Side-chain replacements in an antibody Fv against a Providencia winged helix-turn-helix protein

The binder covered a patch of strands and adjoining loops on a winged helix-turn-helix domain-containing protein from Providencia, a surface mixing aliphatic, acidic and basic side chains.

Target sequence: MSKIQQVIFDDTILYDKESAKIINLLNTNEVATLTVPANECLSIVLKNSPEVTTQKQLFHEVWEAHGIPINSNTFYQNISIIRKAFKQLGYTPDVLITIPRRGIVISKNIDIKKVKNHHLSEKNHWQLSKNH

Starting Fv: VH: DVQLQESGPSLVKPSQTLSLTCSVTGDSISRKAWSWIRKFPGNRLEYMGYVAANGNTYYNPSLKSRISITRDTSKNQYYLDLNSVTTEDTATYYCANFLGEYWGQGTLVTVSA VL: DIVLTQSPATLSVTPGNSVSLSCRASQSVDFFLHWYQQKSHESPRLLIKYASSRESGIPSRFSGSGSGTDFTLSINSVETEDFGMYFCQQNHGGSITFGGGTKLEIK

Here is the predicted structure of the unmutated complex.
Amino acid sequence: MSKIQQVIFDDTILYDKESAKIINLLNTNEVATLTVPANECLSIVLKNSPEVTTQKQLFHEVWEAHGIPINSNTFYQNISIIRKAFKQLGYTPDVLITIPRRGIVISKNIDIKKVKNHHLSEKNHWQLSKNH
Amino acid sequence: DVQLQESGPSLVKPSQTLSLTCSVTGDSISRKAWSWIRKFPGNRLEYMGYVAANGNTYYNPSLKSRISITRDTSKNQYYLDLNSVTTEDTATYYCANFLGEYWGQGTLVTVSA
Amino acid sequence: DIVLTQSPATLSVTPGNSVSLSCRASQSVDFFLHWYQQKSHESPRLLIKYASSRESGIPSRFSGSGSGTDFTLSINSVETEDFGMYFCQQNHGGSITFGGGTKLEIK
Repeated sequence: MSKIQQVIFDDTILYDKESAKIINLLNTNEVATLTVPANECLSIVLKNSPEVTTQKQLFHEVWEAHGIPINSNTFYQNISIIRKAFKQLGYTPDVLITIPRRGIVISKNIDIKKVKNHHLSEKNHWQLSKNH
Repeated sequence: DVQLQESGPSLVKPSQTLSLTCSVTGDSISRKAWSWIRKFPGNRLEYMGYVAANGNTYYNPSLKSRISITRDTSKNQYYLDLNSVTTEDTATYYCANFLGEYWGQGTLVTVSA
Repeated sequence: DIVLTQSPATLSVTPGNSVSLSCRASQSVDFFLHWYQQKSHESPRLLIKYASSRESGIPSRFSGSGSGTDFTLSINSVETEDFGMYFCQQNHGGSITFGGGTKLEIK
């Protein structure tokens, strides 16, 4: 089954799994890079949308299957990383909804579109810009 | 289905302000970016600007001292004001969403004395 | 500003033949390049977004390729309804510009 590679949120944010980047499509110099665990969490939640992705699935697939222990505090720090990255890019809706004791789901109020894969390379303009 | 429709005057005198309305149905304008584009005689397109979900605007630098794009989310409408027009502003004006997945029908505005 | 140069300005083709339309950017726009069609007396129509992603409802004979500064719109086996104007547009960085267009006409 094909994995999610690139996703557009409300026509304003592009997520690229391969590079772990989210990009403001209204100003493409504005980019946020996710940590490896946060990127994996987001990609799995997107793959399972609209179904809830359980905390157990995320703990296993992102950490435990790779021999890395995980706890709730570290898990929610990675969810916070995702939320902060979207806010940094001017995206004000909550992209992820936490369902207590069950897991994480993409908000139903967001228009999500899958797009054709594009490789983000060293030629990407924002890698050479001074946008911090 | 998302539909956009421009409305406003078809004739404007030089030095006046051109004011257009885009009415949007089938989607809320509050969460996305919405644009004005114009086509000059001779089939040349110009991206004029947009208003984003957070209320921020982008204006083409060639227009930025003359252009204002605003919205009224309660009416699901957004607006173009272009000040101090000249005959060079004669064009067909389109509203569209940010990437032009949906376009209005266009309205010809003639600037003439 | 990023200038998009489209070539040729006019392209004459017999229906059934294939064509390629060029869009060249004055500096890299990465993959933030889009293609539109505008037929006489119609509004523009989005064909290709992000260099190569065909918009829903667009026939598979349309395809886009390229990245950086050189982009191509290909129309495989041109049909009579394809004649009209074709524009590229970029939205890279804080800049949004259209190319000057290519007129596709019957030979």

Binder residues are labelled HC (heavy chain) or LC (light chain), and unlabelled residues belong to the target. Numbering is sequential along each chain. Nothing was measured at the bench: all structures and binding effects were computed.

At the start, HC Ala33, HC Tyr50 and HC Phe98 gathered around Leu26 in a target loop. HC Arg31 and HC Lys32 faced the acidic Asp10, Asp11 and Asp111, while LC aromatic rings lay against Ile8, Leu14, Ile23 and Leu25. Each mutant was built on the best design so far, called the template.

Mutant 1. HC R31L, HC N54W and LC F32I versus the template: predicted binding was far weaker. HC Arg31 had formed a salt bridge with Asp10 and a hydrogen bond to the Asn109 backbone, HC Asn54 had grazed Gly90, and LC Phe32 had covered Ile23, Leu25 and Thr28. The mutant could not be placed reliably. Leucine cannot make arginine's polar bonds, a plausible cost, although no replacement was tested alone.

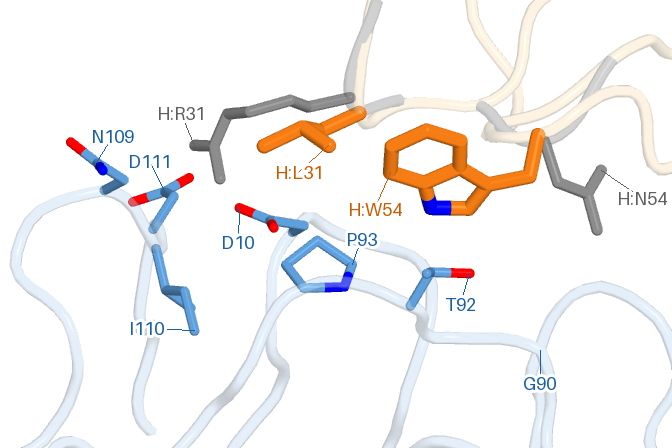
HC N54W and HC R31L near Asp10, Gly90 and Asn109, with old side chains gray, new ones orange and target residues blue. In every panel, a dashed line is a polar contact in that particular model; the description keeps to bonds found in a majority of the models.

Mutant 2. With HC Y50W and LC S52K on the binder, computed affinity rose greatly relative to the template. HC Trp50, in CDR-H2, stayed against Leu26 but gave up the tyrosine's hydrogen bond to its backbone. LC Lys52, in CDR-L2, only brushed His118, much as the serine had. Elsewhere, HC Asn54 gained a hydrogen bond to the Gly90 backbone. These modest changes did not readily explain so large a gain. Both replacements were carried forward.

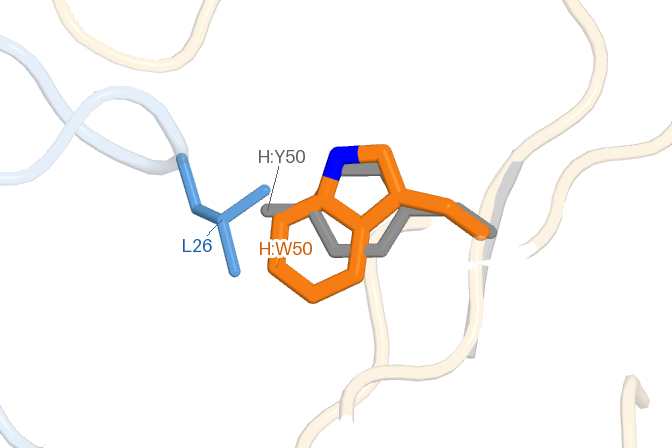
HC Y50W beside target Leu26.

Mutant 3. For predicted binding, HC A52T with LC F31V was highly detrimental. HC Thr52 reached Leu26 better than alanine had, but the short LC Val31 lost the phenyl ring's packing against Leu14, His118, His119 and Leu120. The binder shifted, bringing HC Tyr58 onto Asn27 and Glu30 while breaking the bonds from HC Arg31 to Asn109 and from HC Lys32 to Asp111. The losses apparently outweighed the gains, and the template was kept.

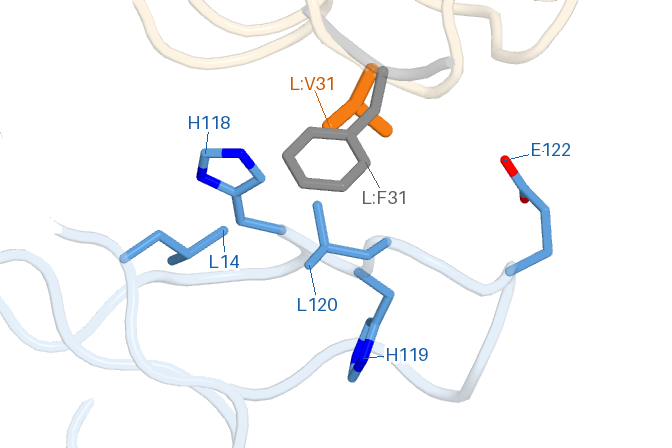
LC F31V with target Leu14, His118, His119 and Leu120.

Mutant 4. When HC F98I and LC F31L were introduced into the template, modelled binding was severely weakened. HC Phe98, in CDR-H3, had rested on Leu25 and Leu26, and LC Phe31, in CDR-L1, on Leu14 and the stretch around His118. No dependable complex emerged. The branched side chains remained hydrophobic but may have filled these sites less well than the rings. Neither was retained.

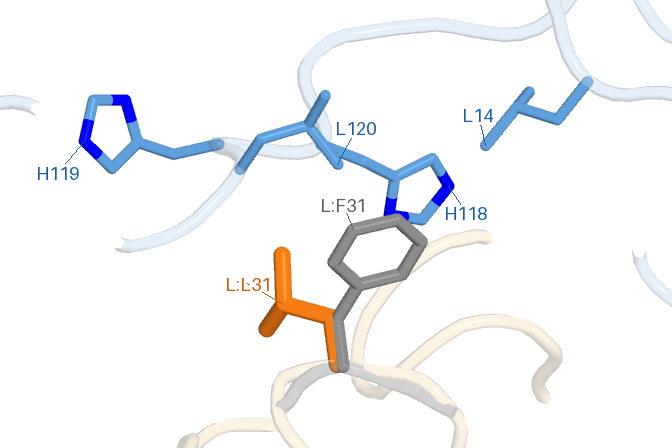
LC F31L laid onto the earlier design's pose, near target Leu14, His118 and Leu120.

Mutant 5. In the HC W50Y, LC F31W mutant, the binder's predicted hold on the target was about unchanged. HC Tyr50 recovered its hydrogen bond to the Leu26 backbone, and LC Trp31 preserved packing with Leu14, His118 and Leu120. Both sites seemed to tolerate an aromatic exchange. This hinted that LC Lys52 had mattered in mutant 2, though opposing effects could have cancelled here. The template stood.

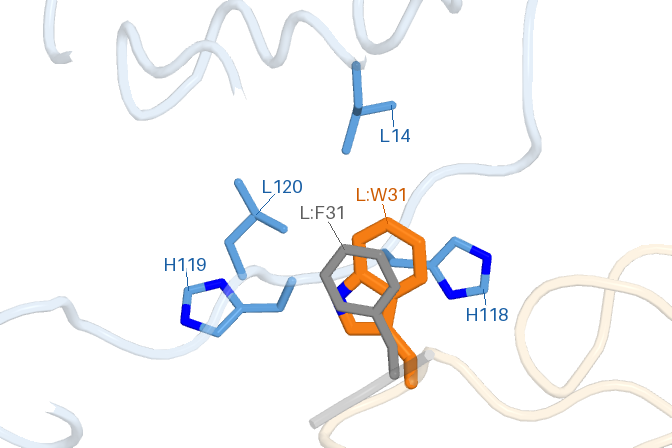
LC F31W among target Leu14, His118, His119 and Leu120.

Mutant 6. HC L99T and LC F31M versus the template: computed binding was stronger. HC Leu99 had made no lasting contact, whereas the smaller, polar threonine settled against Asp11, perhaps a better neighbor for a carboxylate. LC Met31 kept only Leu14 among the ring's partners. As the binder moved, LC Tyr50 reached Val115 and lost its backbone hydrogen bond to His118, while LC Lys52 gained one. The pair entered the template, their contributions unresolved.

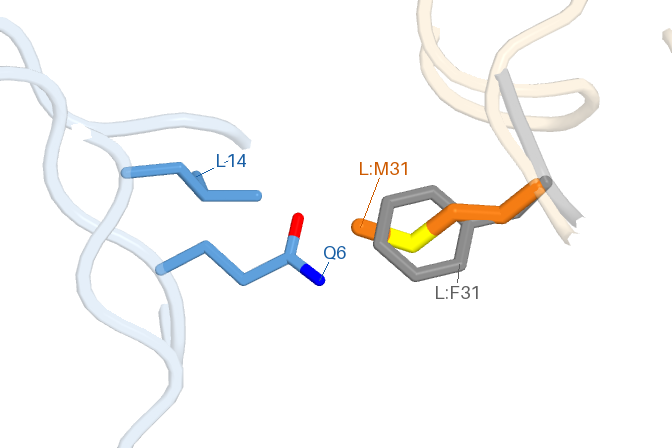
LC F31M near target Gln6 and Leu14, with the old binder laid onto the new pose.

Mutant 7. With LC K52S and LC G94N on the binder, predicted affinity fell far below the template's. LC Ser52 lacked the backbone hydrogen bond to His118, and LC Asn94, in CDR-L3, merely skimmed the loop around Asn27, as glycine had. The binder shifted and LC Tyr50 left Val115, although HC Lys32 gained a salt bridge to Asp11. The result again suggested a role for LC Lys52, but losing glycine's flexibility could equally have hurt. Both replacements were dropped.

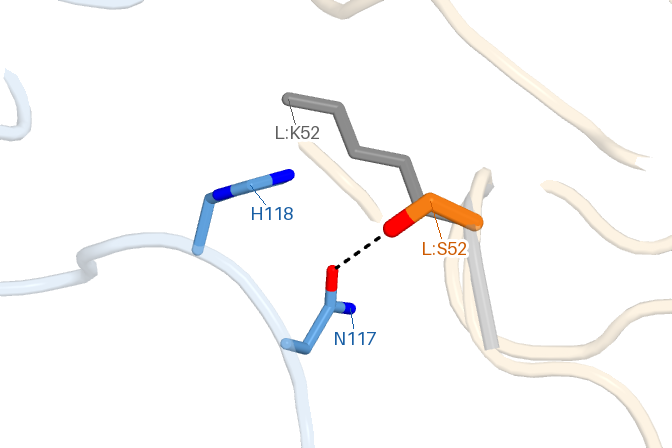
LC K52S by target Asn117 and His118, with the old binder laid onto the new pose.

Mutant 8. As far as modelled binding went, HC A33L, LC F32L and LC G93R together were very damaging. HC Ala33 had sat lightly by Thr12 and Leu26, LC Phe32 had spanned Ile23, Leu25 and Thr28, and the LC Gly93 backbone had hydrogen-bonded to Thr28. Without a trustworthy structure, crowding by the larger residues and loss of the ring remained conjectures. The template was unchanged.

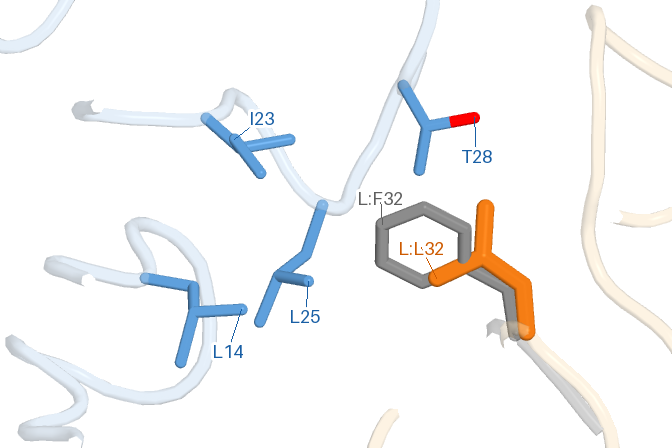
LC F32L laid onto the earlier design's pose, with target Ile23, Leu25 and Thr28.

Mutant 9. Introducing HC E101D and LC S53A into the template left predicted binding essentially unchanged. The shorter HC Asp101 kept the salt bridge to Lys113 and no longer lay close to the like-charged Asp11. LC Ala53 lost the serine's hydrogen bond to the Lys116 backbone, and the bond from LC Lys52 to His118 also disappeared. Reduced repulsion may have balanced these losses. Neither replacement was adopted.

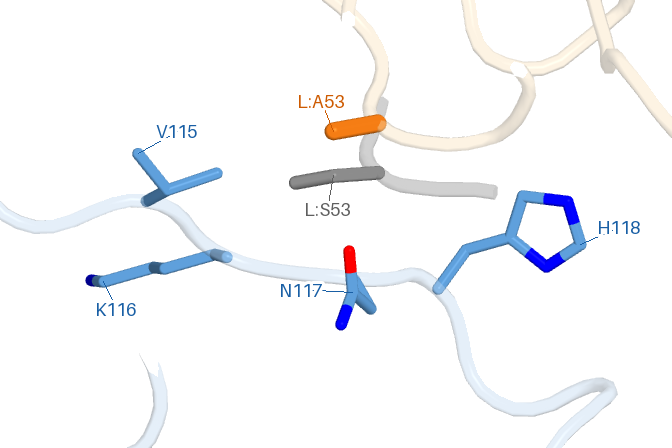
LC S53A alongside target Val115, Lys116 and Asn117.

Mutant 10. In the HC A33H, HC F98Y, LC M31Y mutant, the computed hold on the target was stronger. HC His33, in CDR-H1, packed against Asp11, Thr12 and Leu26 and hydrogen-bonded to Thr12, which alanine had scarcely reached. HC Tyr98 kept the ring's contacts with Leu25 and Leu26 and added a bond to the Leu25 backbone. LC Tyr31 retained Leu14 and bonded to Asp16. Elsewhere, LC Arg54 engaged His118, while LC Phe32 and LC Asn91 lost their contacts with Leu25. Each new ring combined packing with a hydrogen bond, which probably suited this mixed surface. All three joined the template.

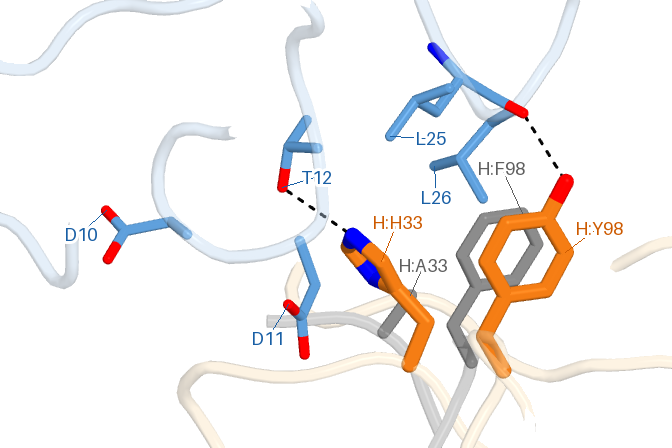
HC F98Y and HC A33H with target Asp11, Thr12, Leu25 and Leu26.

Mutant 11. HC Y98V and LC K52T versus the template: expected binding was far weaker. HC Tyr98 had both packed and hydrogen-bonded at Leu25, whereas LC Lys52 by now only brushed His118 and His119. Valine has neither the reach nor the hydroxyl of tyrosine, making it the likelier cause, but the mutant's placement was too uncertain to confirm this. The template was kept.

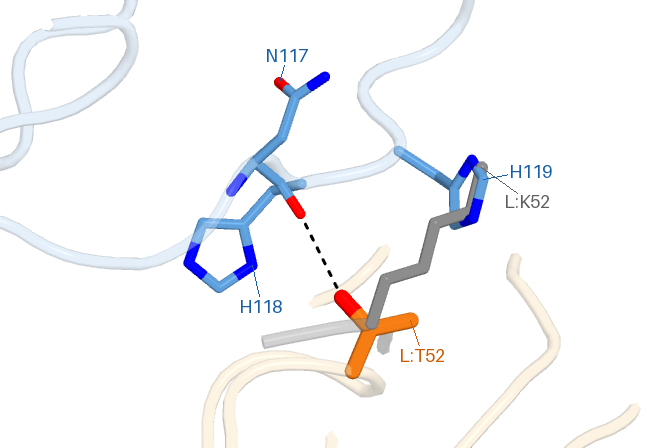
LC K52T near target Asn117, His118 and His119.

Mutant 12. With HC Y98E and HC E101D on the binder, modelled affinity dropped steeply from the template's. No credible bound arrangement was found. Aspartate at HC 101 had preserved the Lys113 salt bridge in mutant 9, so suspicion fell on HC Glu98. It would put a charge where the ring had covered Leu25 and Leu26, close to acidic Asp11. The pair was discarded.

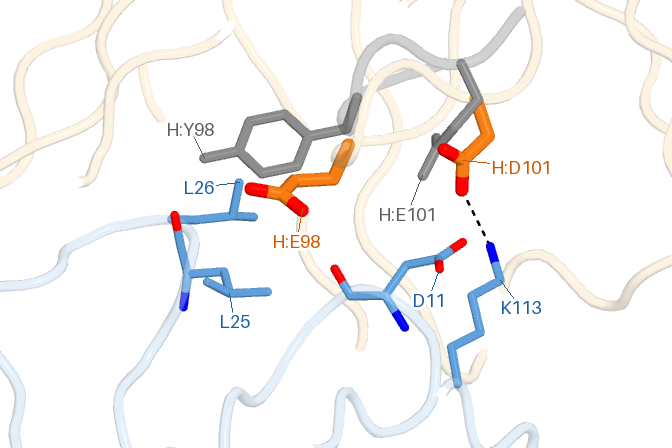
HC Y98E and HC E101D with target Asp11, Leu25, Leu26 and Lys113.

Mutant 13. For computed binding, LC F32L, LC S53K and LC G93P were strongly detrimental. In the template, LC Phe32 lay on Ile23 and Thr28, LC Ser53 bonded to the Lys116 backbone, and LC Gly93 bonded through its own backbone to Thr28. Proline restricts the backbone and lacks an amide hydrogen, so it may have broken that last bond, although the new contacts could not be established. None was carried forward.

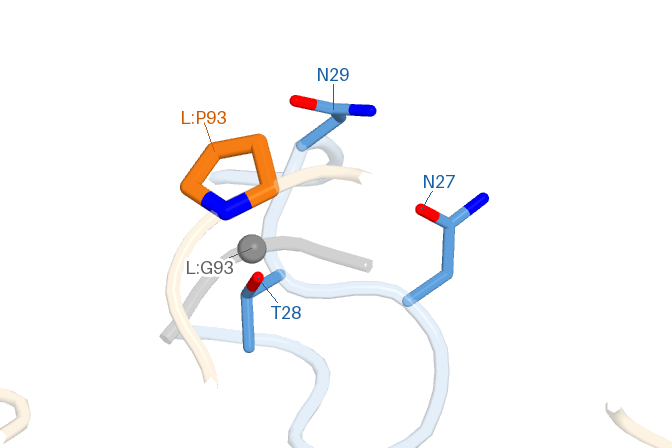
LC G93P beside target Asn27, Thr28 and Asn29.

Mutant 14. When HC H33L, LC K49M and LC G93Y were put into the template, predicted binding was greatly weakened. HC Leu33 kept histidine's packing partners but exchanged the Thr12 hydrogen bond for a backbone bond to Asp11. LC Met49, in the framework, added Ile8 to its Val115 contact, and LC Tyr93 reached Asn29 while still bonding to Thr28. However, HC Arg31 lost its Asp10 salt bridge, HC Tyr98 its packing on Leu25, and LC Tyr50 its contact with Val115, while HC Asp27 approached the like-charged Asp111. The added packing apparently could not compensate, and the template stayed.

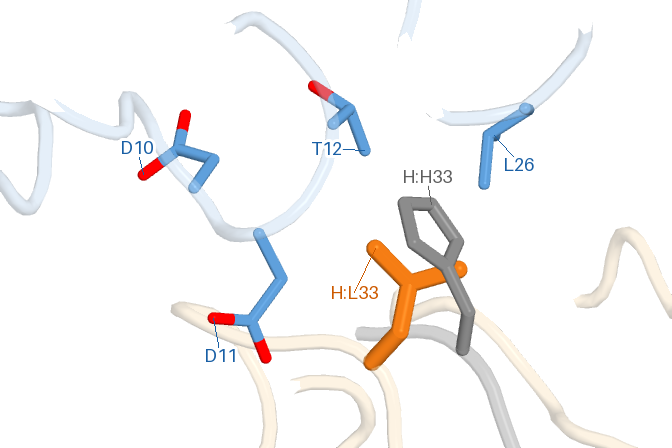
HC H33L with target Asp10, Asp11, Thr12 and Leu26.

The best design overall was mutant 10, with a confidently modelled interface and far stronger predicted binding than the start. Relative to the starting Fv, it carried HC A33H, HC Y50W, HC F98Y, HC L99T, LC F31Y and LC S52K.

Final Fv: VH: DVQLQESGPSLVKPSQTLSLTCSVTGDSISRKHWSWIRKFPGNRLEYMGWVAANGNTYYNPSLKSRISITRDTSKNQYYLDLNSVTTEDTATYYCANYTGEYWGQGTLVTVSA VL: DIVLTQSPATLSVTPGNSVSLSCRASQSVDYFLHWYQQKSHESPRLLIKYAKSRESGIPSRFSGSGSGTDFTLSINSVETEDFGMYFCQQNHGGSITFGGGTKLEIK

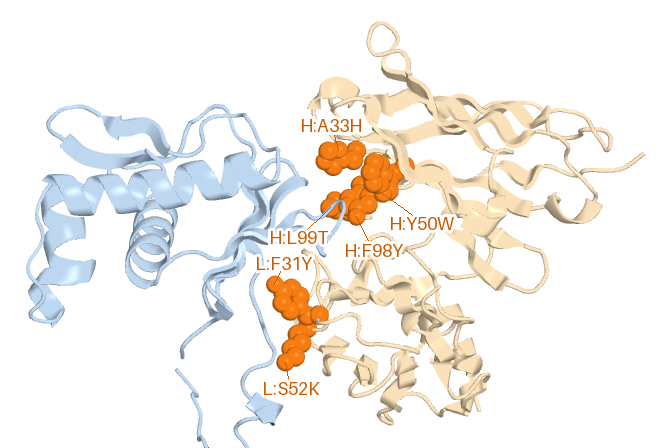
The final complex, with the target pale blue, the binder pale orange and side chains that differ from the start as orange spheres.

The predictions favored rings around target Leu25 and Leu26: tyrosine at HC 98, histidine at HC 33, tryptophan or tyrosine at HC 50, and the original LC Tyr50. LC 31 accepted several large side chains that reached Leu14, with tyrosine also bonding to Asp16. Around this core, the best design matched charges, with HC Arg31 against Asp10, HC Lys32 against Asp111 and an acid at HC 101 against Lys113. HC Thr99 and LC Lys52 accompanied gains, though neither was isolated.

Because replacements always came in groups, the warnings were inferences too. Every mutant that removed the ring at HC 98 or LC 32, placed leucine at HC 33, or replaced LC Gly93 or LC Gly94 was predicted to bind far more weakly. Overall, the predictions favored packing that also supplied a hydrogen bond over hydrophobic bulk added at the expense of polar contacts.